Fitting a minibinder to a Listeria RNA-binding protein

A surface that mixes charged and oily side chains poses a chemical problem. A binder gains by covering the oily parts, but any charge it buries along the way loses water and needs a new partner. Our target, an RNA-binding protein from Listeria (possibly one domain of it), has such a surface, with aromatic rings among carboxylates and an arginine.

The target sequence: MIKVKSIHWLDEDAREADVVLTDGEYNVVCFSHPCEFTLNGVYNEIIYCFDPFDIFKLNQAEYSMEKPNDNQELSILKGKLIDVTDSIIQIGEFRIDISEGDISQDIHEGDFVELKVHRIDTE

The starting design, a helical minibinder of 63 residues: RRSEAYRRLEDVALKVFRAVRKGEPVTEELKEELEEARKKAKGYMARKLFEQAARAYRESEAQ

Here is the predicted structure of the unmutated complex.
């Protein structure tokens, strides 16, 4: 079950917020606009990578959501491609749309991938 | 629902980022689209996105 762990308003008039979503194992910061989430609310949708890049196949099963530096906006994601048609990867309970990126044709359903992204958005 | 103006800015910025990554020139038409989209979209993240896209093509042209 994915829940809203925290909400940080970036611009209340514009309804822009960073929302931290958690499944108990992973925490992900997502941009939300307009943000209508409430603390401890349940999140039942997928999340979306905005302009993911450097997408490549891994040689082993690996799951992670990492920021290499707290001062960088970059996230590095590693997870399983569970839907090649809709370009969905899974990390924990998160289903993540990476369709805006270039996915090599040698990457198939069930493969593990690594990618980089500067912003992940809520539904 | 995310506004049409905001979504337009995102679409134009994405086109800029893709062109830069491919080593393709960012056309004057695309730069004008970016400027027009910025004028209509409001918010901190909208301004940040515009600045990122503008920096991307300026740096690519300085190469």
């Amino acid at each position: 079950m994915i829940k809203v762990k925290s909400i940080h308003w970036l611009d209340e008039d514009a309804r822009e917020a960073d929302v931290v979503l958690t499944d108990g194992e992973y925490n992900v910061v997502c941009f939300s606009h307009p943000c209508e989430f409430t603390l401890n609310g349940v999140y039942n949708e997928i999340i979306y990578c905005f302009d993911p890049f450097d997408i490549f196949k891994l040689n082993q099963a690996e799951y992670s959501m990492e920021k290499p530096n707290d001062n960088q906006e970059l996230s590095i994601l590693k997870g399983k491609l569970i839907d090649v048609t809709d370009s969905i990867i899974q990390i924990g309970e998160f289903r993540i749309d990476i369709s805006e990126g270039d996915i090599s044709q040698d990457i198939h359903e069930g493969d593990f991938v690594e990618l980089k992204v500067h912003r992940i958005d809520t539904e | 629902r995310r506004s049409e103006a905001y979504r337009r800015l995102e679409d134009v910025a994405l086109k800029v980022f893709r062109a830069v990554r491919k080593g393709e020139p960012v056309t004057e038409e695309l730069k004008e689209e970016l400027e027009e989209a910025r004028k209509k979209a409001k918010g901190y993240m909208a301004r940040k996105l515009f600045e990122q896209a503008a920096r991307a093509y300026r740096e690519s042209e300085a190469q």

All structures and outcomes here are computed predictions, plausible but unconfirmed by measurement. Each mutant is made from the running best, initially the starting design, and replacements always refer to the binder.

We begin with R2E, R18V and R21K. Binder R2, in the opening loop, touches target H33 and forms a salt bridge with target D121. On helix 1, R18 hydrogen bonds to the backbone of target E100, and R21 pairs with target D51. The combination is likely a setback. No reliable bound arrangement emerges. Repulsion between the new glutamate and target D121 may contribute.

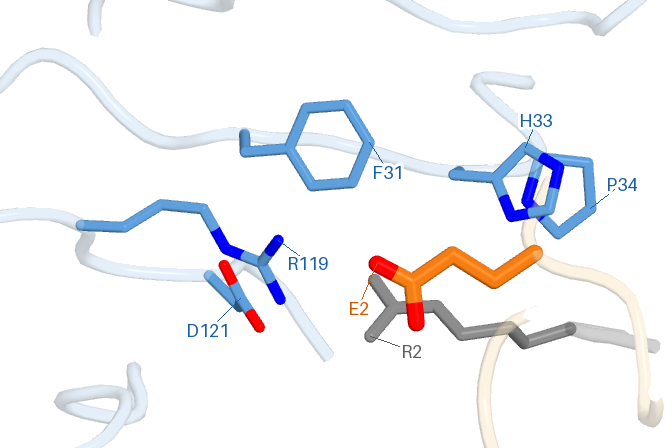
R2E laid onto the earlier design's pose, with the old side chain gray, the new one orange, and target residues including H33, R119 and D121 blue. Each close-up shows one of several predicted models, with close polar atoms joined by dashes; the text goes by what most predictions agree on, which may be fewer bonds.

Next come K42M and K48H. Binder loop residue K42 grazes target A14 and E16, while K48 on helix 3 forms a salt bridge with target E73. Against the running best, this mutant roughly ties on predicted affinity and is not kept. M42 still grazes target E16, and H48 hydrogen bonds to target E73, so one polar contact may stand in for another.

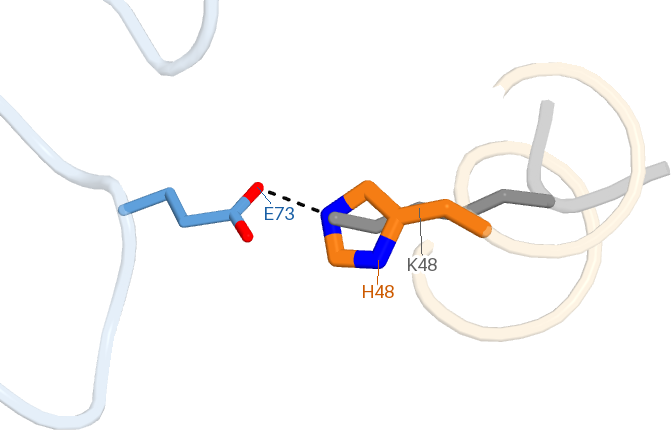
K48H beside target E73.

Now consider R1S with M45R. Binder R1 brushes target P34. M45, on helix 3, rests against target F31 and makes a backbone hydrogen bond with target E16. Swapping in this pair is expected to leave a weaker binder. Its placement becomes uncertain, perhaps because a charged group suits the methionine's oily contact poorly.

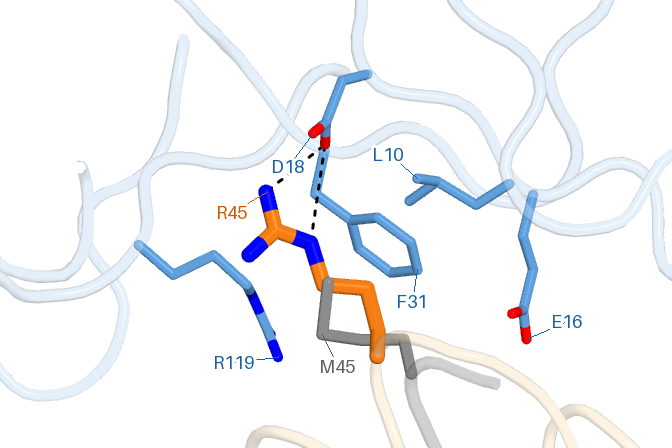
M45R among target L10, E16, F31 and R119.

L14A shortens a helix 1 leucine that lies against target D51. The replacement greatly enhances predicted affinity and is carried forward. The alanine touches both F50 and D51 of the target. Elsewhere, binder M45 gains contact with target L10 and E16, and binder A46 gains a backbone hydrogen bond to that glutamate. Removing bulk probably lets the whole binder sit more snugly.

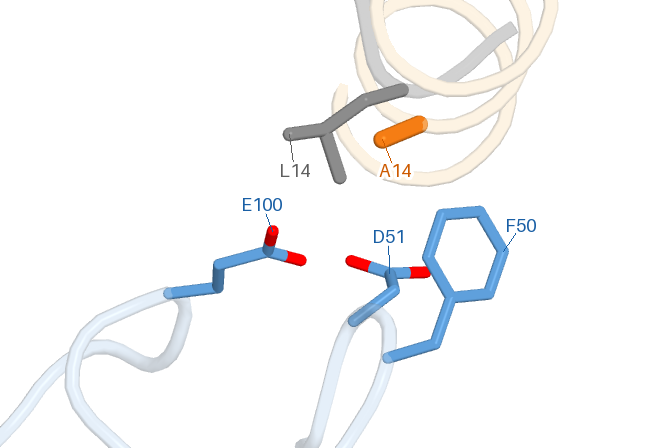
L14A near target F50, D51 and E100.

R2K keeps the positive charge of the residue that meets target H33 and D121. With R2K in place, the binder is predicted to underperform the running best by a wide margin. No dependable pose is found. In this background, the contacts may rely on arginine's reach and broad hydrogen-bonding tip.

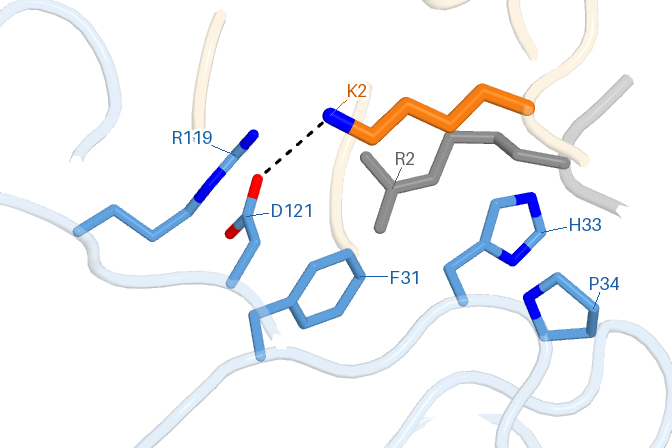
R2K near target H33, R119 and D121.

R1S now appears alone, at a point where binder R1 hydrogen bonds to the backbone of target E123. It is likely a setback. Serine only skims target P34. Binder R2 gains packing against target D121 but lets go of target H33, and binder Y6 loses its hydrogen bond to target E16. Here the terminal arginine may help position its neighbours.

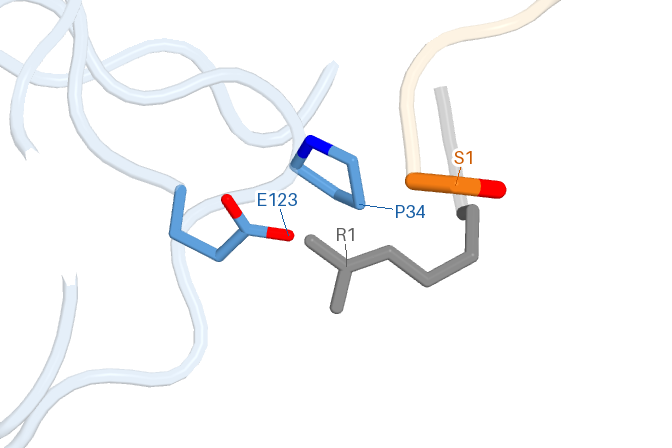
R1S with target P34 and E123.

The next mutant combines E10F and A14G on helix 1 with L49Y on helix 3. All three old residues touch target F50, and E10 also forms a salt bridge with target R119. Against the running best, it loses heavily on predicted affinity. No bound pose can be trusted. Losing the charge pair, loosening a helix with glycine and crowding the interface with rings are all possible causes.

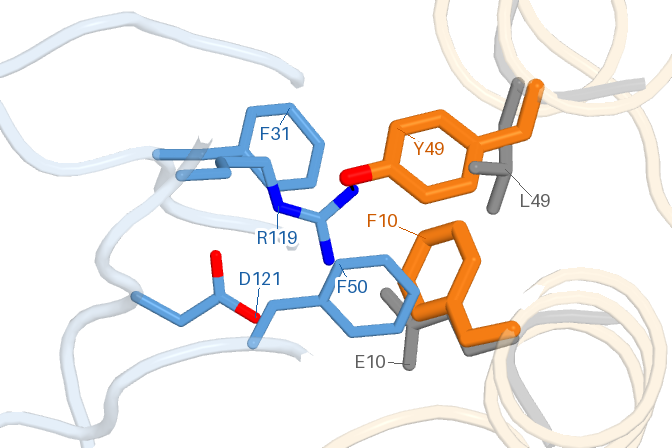
E10F and L49Y around target F31, F50, R119 and D121.

Y6T, A14H and K22Y all fall on helix 1. Y6 lies against target F31 and H33 and hydrogen bonds to target E16, the alanine touches target F50 and D51, and K22 grazes target D102. Swapping these in is expected to leave a much weaker binder. H14 and Y22 gain hydrogen bonds to target D51 and D102 respectively, but T6 scarcely reaches target H33. New polar bonds, which compete with water, may not repay the lost aromatic packing.

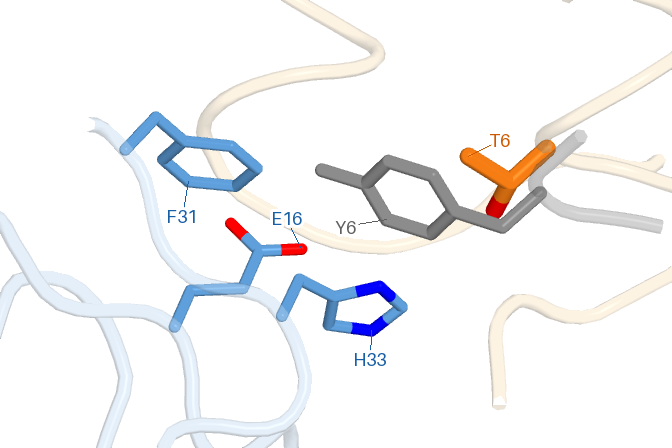
Y6T beside target E16, F31 and H33.

Take K40H with G43T. K40 on helix 2 has no lasting target contact, and the loop residue G43 lightly touches target D11, A14 and E16. The pair enhances predicted affinity and joins the running best. H40 also lacks a steady partner, whereas T43 nestles against target A14 and E16 and hydrogen bonds to the latter. Binder Y6 shifts its hydrogen bond from target E16 to target R119. Threonine's methyl and hydroxyl plausibly suit this mixed patch, though neither replacement is tested alone.

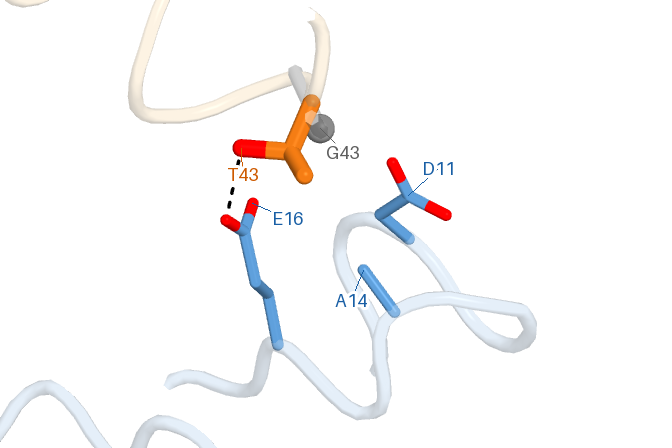
G43T beside target D11, A14 and E16.

A14M and M45R change an alanine now just brushing target F50 and D51, and a methionine lying against target F31 and R119. With both in place, the binder is predicted to fall far below the running best. Its position on the target is unresolved. Renewed bulk at position 14 and a positive charge near target R119 could both hurt.

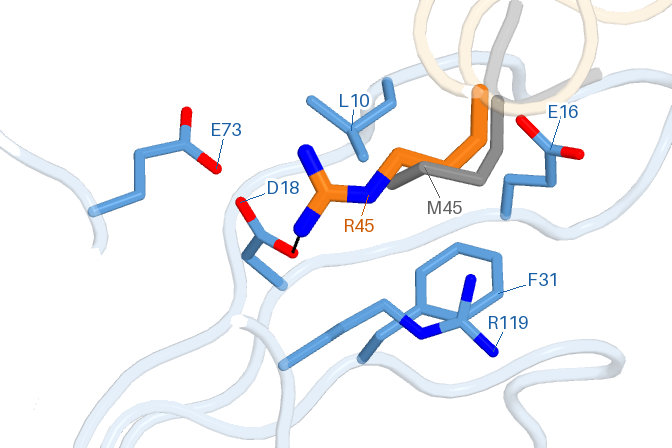
M45R with target L10, E16, F31 and R119.

Now R2K is paired with Y6F. Both old residues touch target H33, while R2 pairs with target D121 and Y6 hydrogen bonds to target R119. This is likely an improvement, and both are kept. K2 retains the salt bridge, and F6, lacking the hydroxyl, lies against target F31 and H33. A plain ring may fit this aromatic patch better. R2K alone fared badly earlier, so its effect seems to depend on Y6F or on the intervening changes.

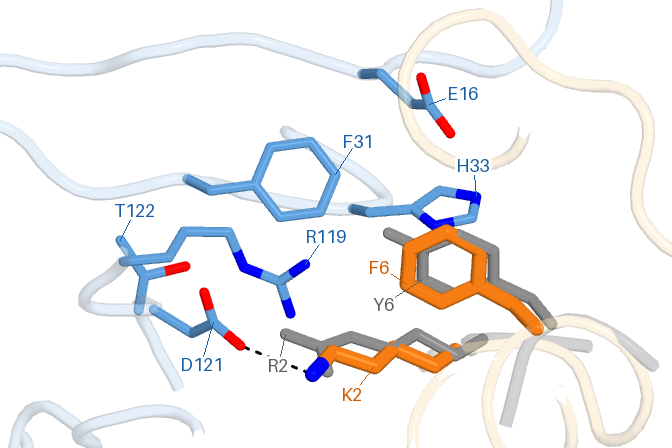
R2K and Y6F near target F31, H33, R119 and D121.

T43I and M45A alter the threonine bonded to target E16 and the methionine covering target F31 and R119. These replacements sharply reduce predicted affinity. I43 touches target E16 and H33 without the hydrogen bond, and A45 keeps target F31 but no longer reaches target R119. Between them, binder Y44 loses its hold on target D11, suggesting that this stretch works as a unit.

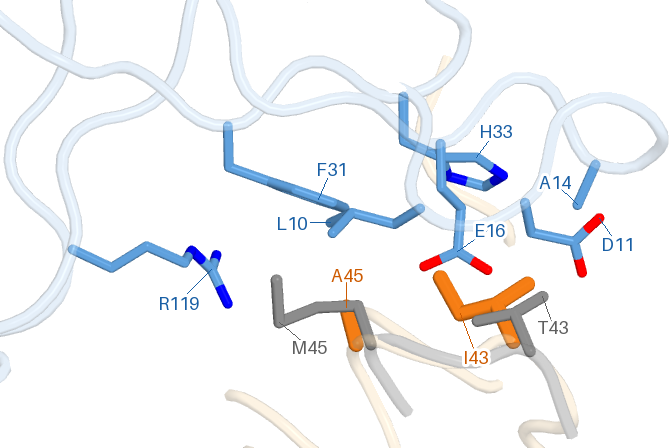
T43I and M45A among target D11, E16, F31 and R119.

M45Y puts a ring in place of that same methionine against target F31 and R119. With it, the binder is predicted to underperform the running best. Tyrosine touches target L10, E16 and F31 and adds hydrogen bonds to target A17 and D18, while giving up target R119. These contacts do not readily explain the loss, though a flexible side chain may fit with less strain.

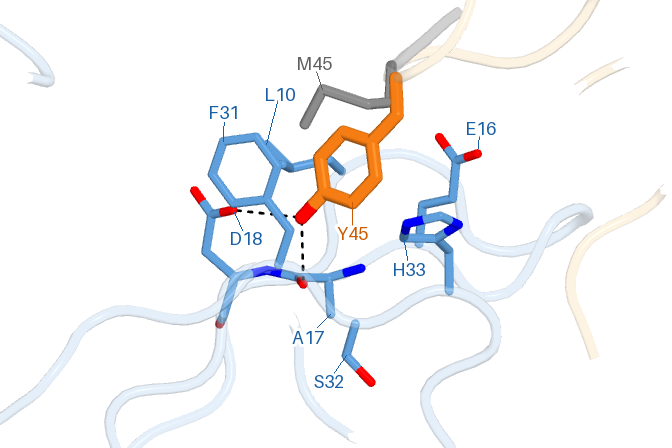
M45Y among target L10, E16, A17, D18 and F31.

R38K changes a helix 2 residue with no persistent target contact. It is likely a wash and is not kept. Lysine finds no partner either, as we might expect when a charge is conserved away from the interface.

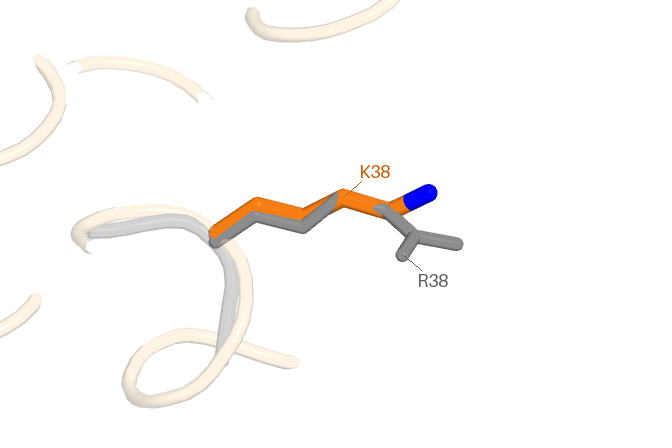
R38K, with no target residue close enough to draw.

Consider A14L, T43S and K48R. The binder's alanine touches target D51, T43 meets target A14 and E16, and K48 currently has no steady partner. Against the running best, this mutant loses badly on predicted affinity. Serine keeps the hydrogen bond but not the packing, and R48 stays unpaired. Leucine still touches target D51, but a salt bridge from binder R18 to that aspartate disappears. Extra bulk at position 14 and a missing methyl at 43 may share the blame.

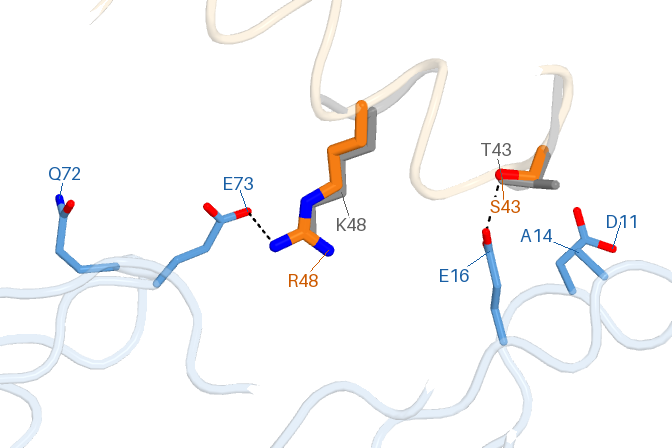
T43S and K48R with target A14, E16 and E73.

K2R comes with the helix 1 replacements F17Y and R21M. K2 pairs with target D121, F17 skims target F50 and D51, and R21 pairs with target D51 while resting on target F53. Swapping in all three is expected to weaken binding greatly. No convincing complex results. Methionine cannot keep the salt bridge at position 21, which is one possible cause.

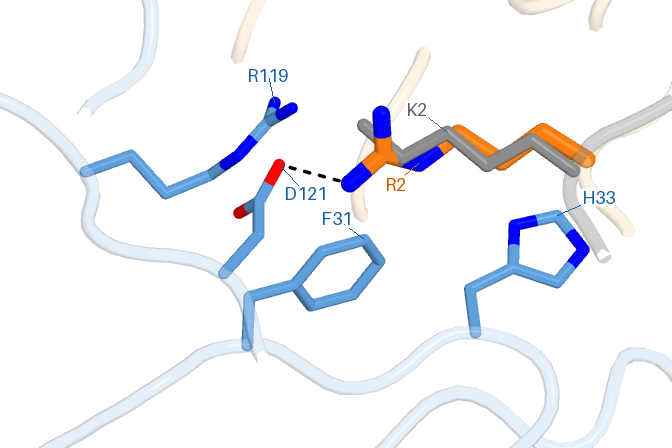
K2R near target H33, R119 and D121.

K48R alone tests the helix 3 lysine that lacks a steady partner. The replacement reduces predicted affinity. Arginine only grazes target D18 and E73. Binder M45 gains contact with target L10 and E16, but binder R18 again loses its salt bridge to target D51, hinting that the larger side chain shifts the binder's seating.

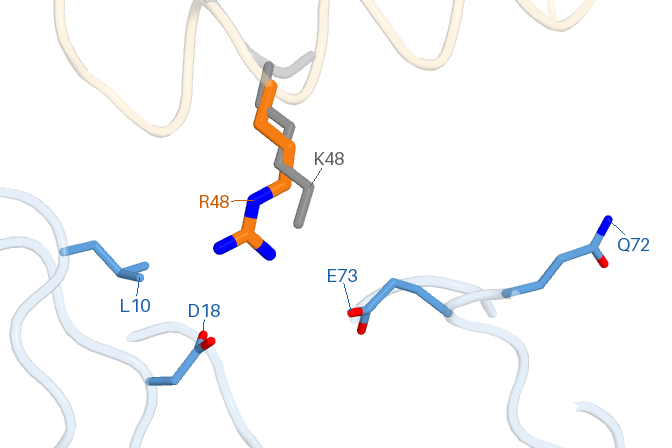
K48R near target L10, D18, Q72 and E73.

F6E, R21W and Y44N span the interface. F6 meets target F31 and H33, and R21 meets target D51 and F53. Y44 on helix 3 covers target L10 and D11, with backbone hydrogen bonds to target D11 and E16. With these in place, the binder is predicted to trail the running best by far. It has no well-defined pose, plausibly because aromatic packing and a salt bridge are removed together.

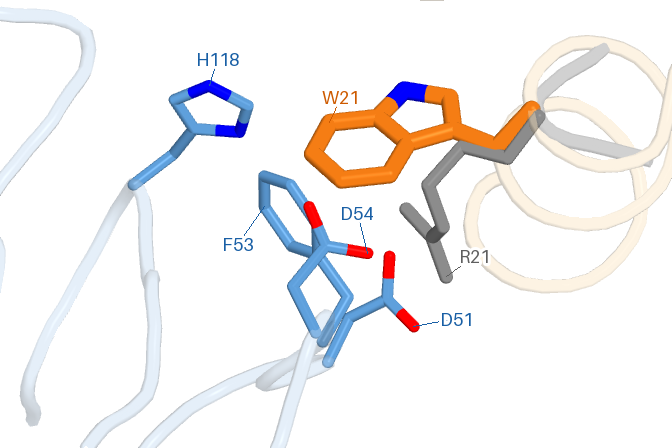
R21W laid onto the earlier design's pose, near target D51, F53, D54 and H118.

R1S returns with V12I on helix 1 and F50H on helix 3. Binder R1 now only brushes target H33 and P34, and binder V12 and F50 make no lasting target contact. The combination is likely an improvement and is kept. S1 brushes the same residues, and neither I12 nor H50 engages the target, so the contacts do not explain the gain.

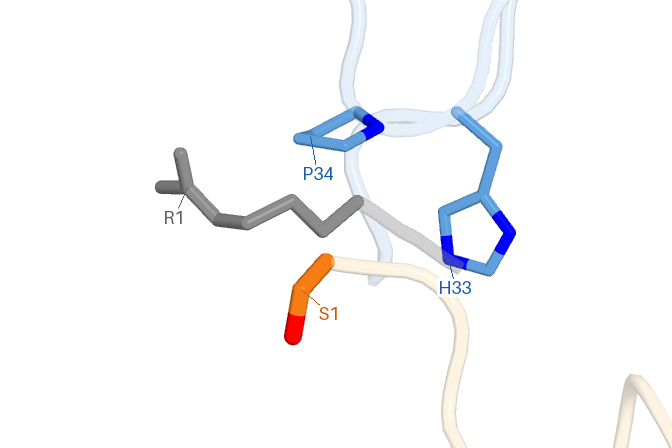
R1S beside target H33 and P34.

This mutant is the overall best, predicted to bind far better than the start and with a confidently modelled interface. It carries R1S, R2K, Y6F, V12I, L14A, K40H, G43T and F50H.

Its sequence: SKSEAFRRLEDIAAKVFRAVRKGEPVTEELKEELEEARKHAKTYMARKLHEQAARAYRESEAQ

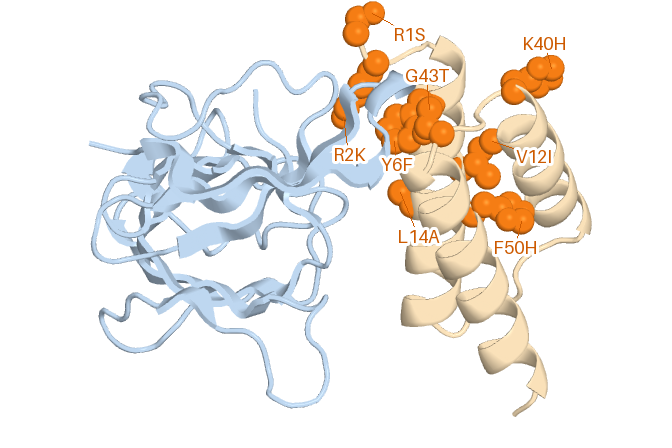
The final complex, with the target pale blue, the binder pale orange and side chains that differ from the start as orange spheres.

What does this target want? The predictions favor a small alanine at binder position 14 against target D51, the only gain traced to a single replacement. They favor an aromatic ring at position 6 and a flexible, oily methionine at 45, both against target F31. Threonine at 43 and tyrosine at 44 complete a stretch that packs and hydrogen bonds along target L10, D11, A14 and E16.

Around these, the modelled interface matches charges. Binder K2 pairs with target D121, binder E10 with target R119, binder R18 and R21 with target D51, and binder K48, less consistently, with target E73. Binder E10 and L49 also cover target F50.

The predictions argue against bulk at position 14, tyrosine at 45 and arginine at 48. Less directly, since the evidence comes from combined replacements, they disfavor arginine or alanine at 45, giving up threonine at 43, removing the rings at 6 and 44, and neutralizing positions 10 and 21. Positions 1 and 2 appear to depend on the rest of the design, so even a conservative replacement there needs judging in context.